# Side chains at the interface of a minibinder and a BrnT family toxin

The target is a bacterial toxin of the BrnT family: MQIDGFDWDAGNLEKCSSHGVSLVEIESLFTRPHRITPDMKHSGDEERFLAIGHTDAGRPLFLVFTTRLNAGRLLVRPISARYMHVKEFRRYEW

The starting design is a 94-residue minibinder: MPFYVIFLITGKKADLKLLKTKPFKVDLSQFGVKKATNLRKRLQVADDGTAILSAKFETDDKITASAGDSRQLKVEVDGKVMDARATLITDLKQ

The target surface in question includes strand residues Arg35 to Pro38 and Phe49, an acidic loop around Asp45 and Glu47, the stretch from Thr67 to Leu74, and the N-terminus. All structures and binding outcomes here come from computation, not measurement.

Each variant is compared with the template, the best design so far, and a mutation is carried forward only when its variant becomes the template.

## The binder's third strand and tail

S54V, in the binder's third strand, gives a poorer predicted binder. Valine replaces a small hydroxyl side chain with a branched, nonpolar one. Neither design can be placed reliably on the target, so there are no contacts to explain the difference.

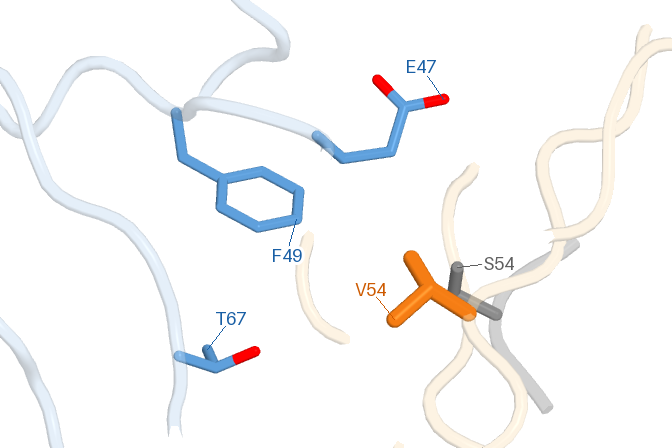
S54V, with the old side chain in gray, the new one in orange, and target Glu47, Phe49 and Thr67 in blue. Here and below, any dashes link polar atoms that lie close in one sampled model; some don't hold up in repeat predictions, and the text doesn't count them.

With K93N, in the binder's C-terminal tail, computed binding goes up sharply, and this variant becomes the template. The binder now takes a defined position, yet its Asn93 makes no lasting contact with the target. Removing lysine's charge or length may help, but the contacts leave the cause open.

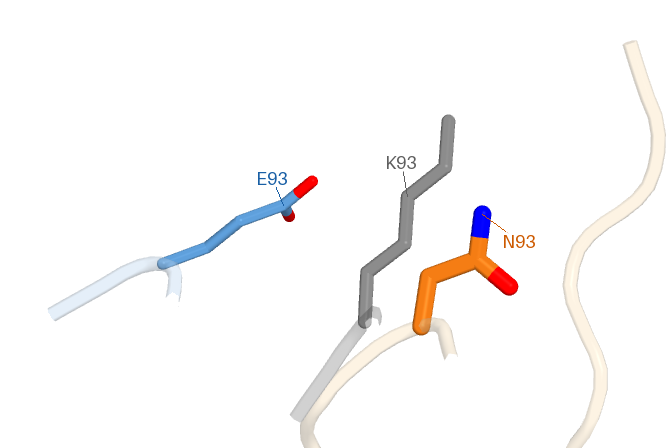
K93N, shown with target Glu93.

## Around the target's Thr67–Leu74 stretch

D48H, in a binder loop, makes a far poorer predicted binder. The template's Asp48 hydrogen-bonds to the backbone of target Ala71, whereas the variant has no dependable placement. A compact carboxylate is a good partner for backbone NH groups, and the bulkier histidine ring probably cannot take its place.

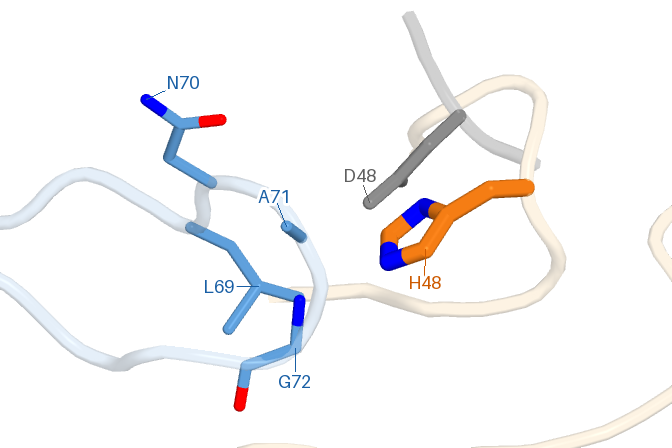
D48H laid onto the template's pose, with target Leu69, Asn70, Ala71 and Gly72.

Computed binding falls steeply with I52V, in the third strand. Binder Ile52 rests against target Thr67, Arg68 and Leu69, and with valine the arrangement of the complex becomes uncertain. Valine is just one carbon smaller, which suggests that reach matters here.

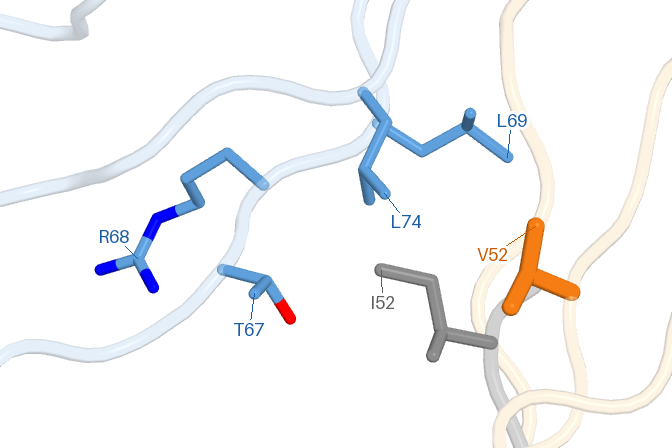
I52V beside target Thr67, Arg68, Leu69 and Leu74.

D48P returns to the binder loop, and computed binding drops a long way. No clear binding mode remains. Proline restricts the backbone and has no polar side chain to bond with target Ala71. Histidine and proline differ greatly, so losing the aspartate is the simplest shared explanation.

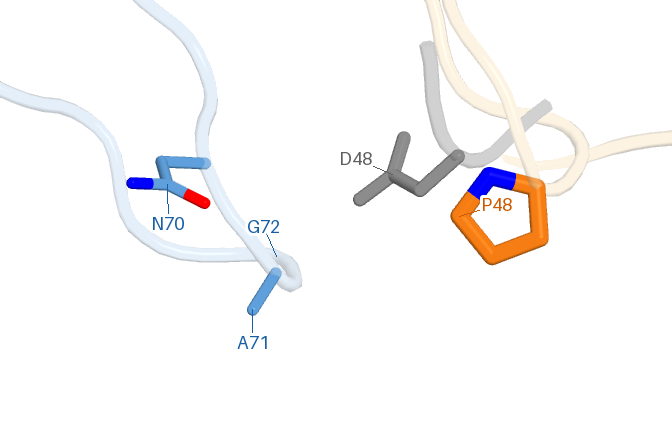
D48P overlaid on the template's pose, near target Asn70, Ala71 and Gly72.

## The binder's tail and first two strands

The tail mutation L92V yields a poorer predicted binder. Binder Leu92 lies against target Arg35, Ile36, Thr37 and Glu93, and forms a backbone-to-backbone hydrogen bond with Ile36. The variant's placement is unresolved. Valine retains the same backbone groups, so its shorter, β-branched side chain is the likelier cause.

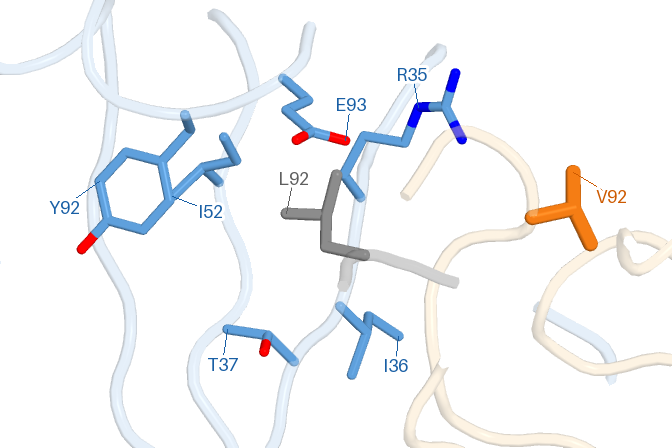
L92V laid onto the template's pose, with target residues including Arg35, Ile36, Thr37 and Glu93.

A46L, in the second strand, sends computed binding sharply down. The methyl group of binder Ala46 touches target Leu69, while the leucine variant finds no convincing fit. Alanine may already fill the available space, leaving no room for a larger hydrophobic group.

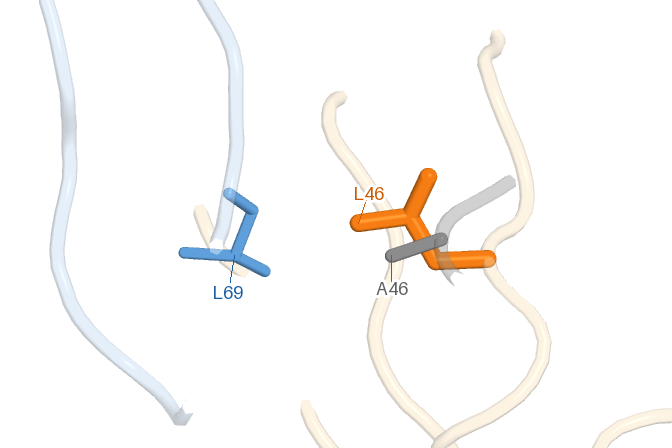
A46L next to target Leu69.

With L8Y, in the first strand, computed binding goes down. Binder Leu8 contacts target Thr67 and Leu74, whereas tyrosine meets Leu69 and Leu74 and the whole binder shifts. Binder Tyr4 picks up target Pro38 and Met40, and binder Arg85 pairs with target Asp4. However, binder Ile6 leaves target Pro38 and Glu47, and binder Gln44 loses its hydrogen bond to the backbone of target Thr67. Accommodating the ring seems to cost more than it returns.

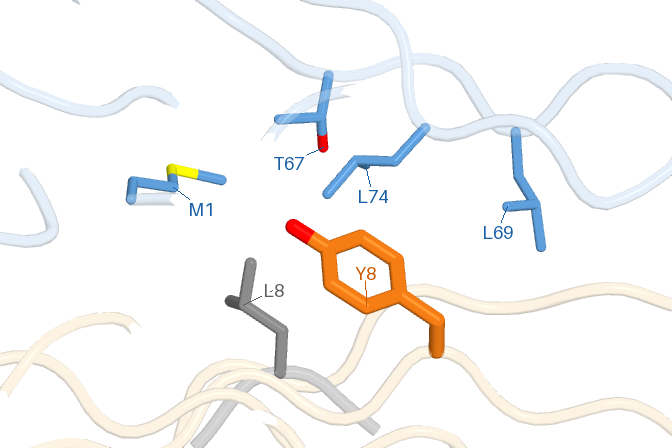
L8Y, with the template laid onto the new pose beside target Met1, Thr67, Leu69 and Leu74.

The second-strand variant R42N is a much poorer predicted binder. Binder Arg42 forms a salt bridge with target Glu47, hydrogen-bonds to the target backbone at His42 and Gly44, and lies along Ser43 and Asp45. With asparagine, no reliable complex emerges. A short, neutral amide presumably lacks the reach and charge that suit this acidic loop.

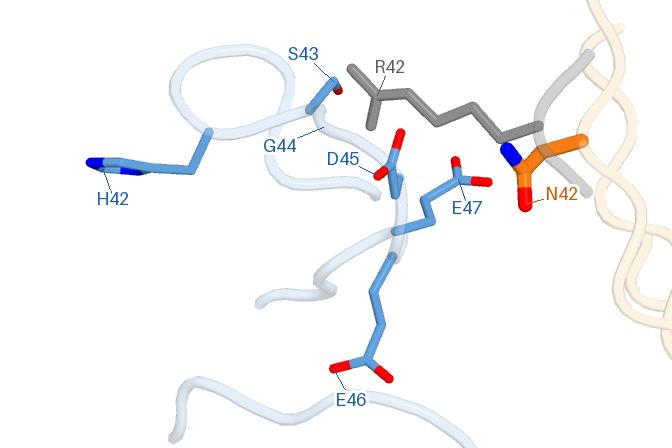
R42N alongside target residues His42 to Glu47.

T90Y, in the tail, lowers computed binding. Binder Thr90 nestles against target Ile36, Thr37, Pro38 and Phe49, but the variant's position is uncertain. Although this largely nonpolar patch could suit a ring chemically, tyrosine may be too large to approach it from here.

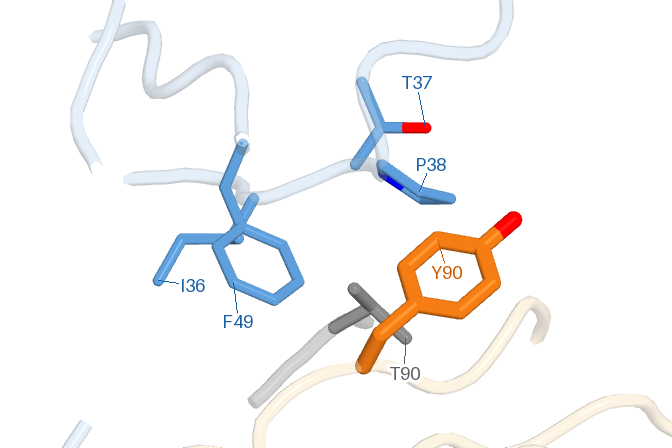
T90Y with target Ile36, Thr37, Pro38 and Phe49.

## The target surface near Ile36 and Leu69

A67S, in a binder loop, gives a better predicted binder and joins K93N in the template. Ala67 only grazes target Met1 and Ile36, whereas serine hydrogen-bonds to the Ile36 backbone. The hydroxyl plausibly adds an anchor with little extra bulk.

Other contacts move too. Binder Leu8 trades target Thr67 and Leu74 for Phe49, while binder Thr87 and Ile89 reach target Met1 and Ile36, respectively. Binder Arg42 gives up its bond to target His42.

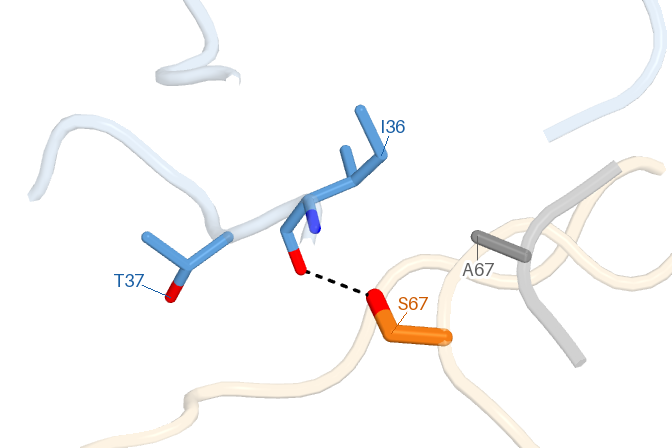
A67S beside target Ile36 and Thr37.

Computed binding goes up with T50S, in the third strand, and the template takes on this mutation. Binder Thr50 leans on target Leu69, while serine instead hydrogen-bonds to the backbone of target Gly72. Dropping the methyl group may free the hydroxyl to turn toward that partner.

Meanwhile, binder Tyr4 gains target Pro38, Glu47 and Phe49. Binder Ile6, Leu8 and Thr10 lose touch with target Pro38, Phe49 and Leu69, respectively, so the effect may not be purely local.

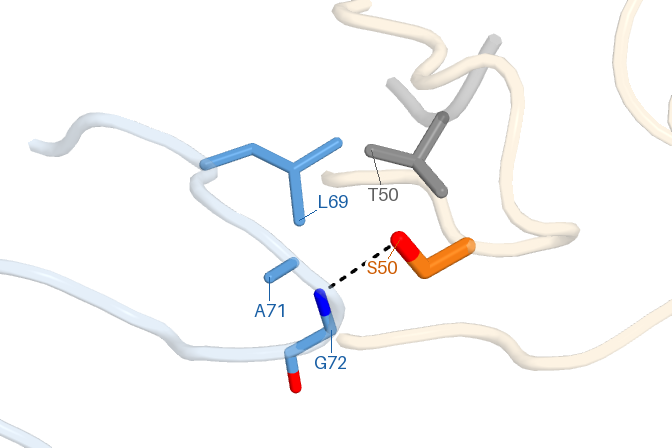
T50S with target Leu69, Ala71 and Gly72.

## The target's N-terminus and the strands around Leu74

R85N, in the fifth strand, leaves computed binding about level, and the template keeps arginine. Binder Arg85 touches target Gln2 and forms a salt bridge with target Asp4, while asparagine has no consistent partner. The bridge apparently adds little, perhaps because pairing the charges barely repays the cost of stripping their water.

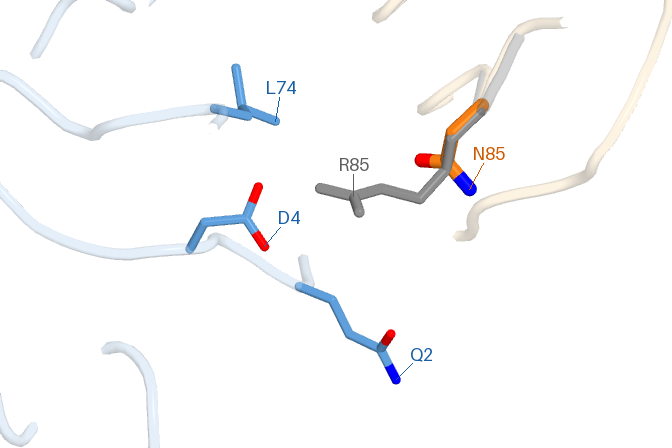
R85N near target Gln2, Asp4 and Leu74.

The third-strand variant I52L is a better predicted binder and becomes the template. By now, binder Ile52 contacts target Arg68, Leu69 and Leu74. Leucine keeps these and adds Thr67, while binder Ile89 gains target Met1. Isoleucine and leucine are isomers, so the benefit probably comes from shape, with leucine branching farther from the backbone.

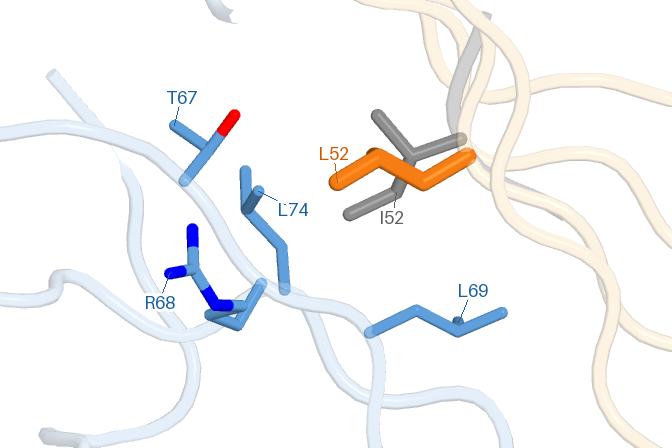
I52L among target Thr67, Arg68, Leu69 and Leu74.

L52W, at the same position, produces a far poorer predicted binder. Tryptophan retains target Thr67 and Leu69 and hydrogen-bonds to Thr67, but loses Arg68 and Leu74. Binder Ser54 gains a hydrogen bond to target Glu47. Binder Gln44, however, loses its bonds to the target backbone at Thr67 and Leu69, along with its packing against Leu69. The large ring likely dislodges a valuable neighbor.

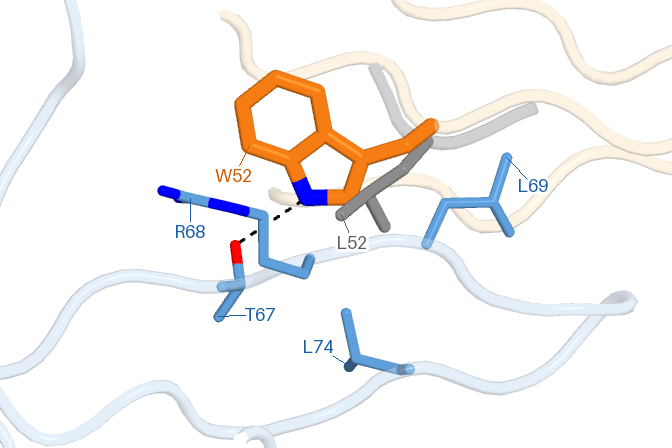
L52W among target Thr67, Arg68, Leu69 and Leu74.

When R85N is made in the template carrying Leu52, computed binding is essentially unchanged, and the mutation is not kept. The contacts with target Gln2 and Asp4 vanish again. Binder Arg40 also loses its salt bridge to target Glu47, and binder Arg42 releases the target backbone at Gly44 and Asp45 and sits near the like-charged target Arg68. Binder Pro2 gains target Met40. These changes do not readily explain the even result.

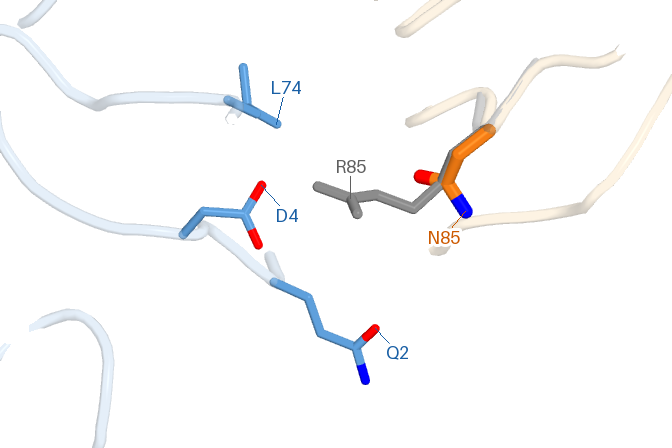
R85N in the Leu52 template, with target Gln2, Asp4 and Leu74.

## The whole interface

The best design overall carries T50S, I52L, A67S and K93N, and is a far better predicted binder than the start. Its sequence is: MPFYVIFLITGKKADLKLLKTKPFKVDLSQFGVKKATNLRKRLQVADDGSALLSAKFETDDKITASSGDSRQLKVEVDGKVMDARATLITDLNQ

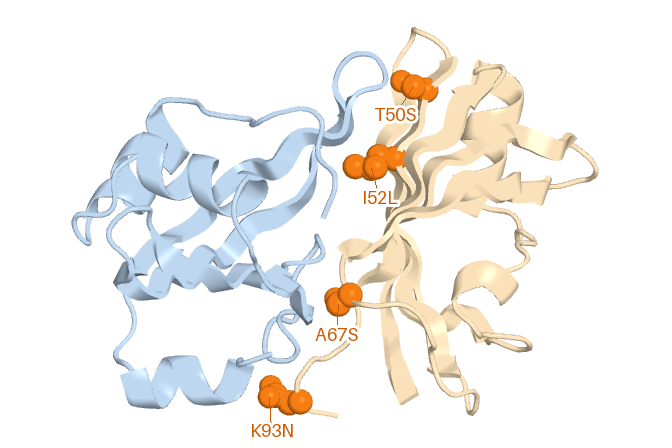
The final complex, with the target in pale blue, the binder in pale orange, and side chains that differ from the start as orange spheres.

Along the target's Thr67–Leu74 stretch, the predictions favor closely sized nonpolar side chains on the binder: alanine over leucine at 46, leucine over tyrosine at 8, and leucine at 52, where valine seems too short and tryptophan too bulky. Around these, binder Gln44, Asp48 and Ser50 supply hydrogen bonds to the target backbone, the last two at Gly72 in the final model. Histidine and proline are disfavored at binder position 48.

At the target's acidic loop, the predictions favor a long, positive side chain at binder position 42, while binder Arg40 makes the salt bridge to target Glu47. The charge at binder position 85 appears dispensable.

Binder Tyr4, Ile6, Ile89 and Leu92 cover the target patch formed by Arg35 to Pro38 and Phe49, although only Leu92 among them is tested by mutation. On this side of the binder, the predictions favor a small hydroxyl at 67, threonine over tyrosine at 90, leucine over valine at 92 and, for unclear reasons, asparagine over lysine at 93. Across the site, they favor polar groups that reach the target's backbone and weigh against adding large side chains where smaller ones already pack.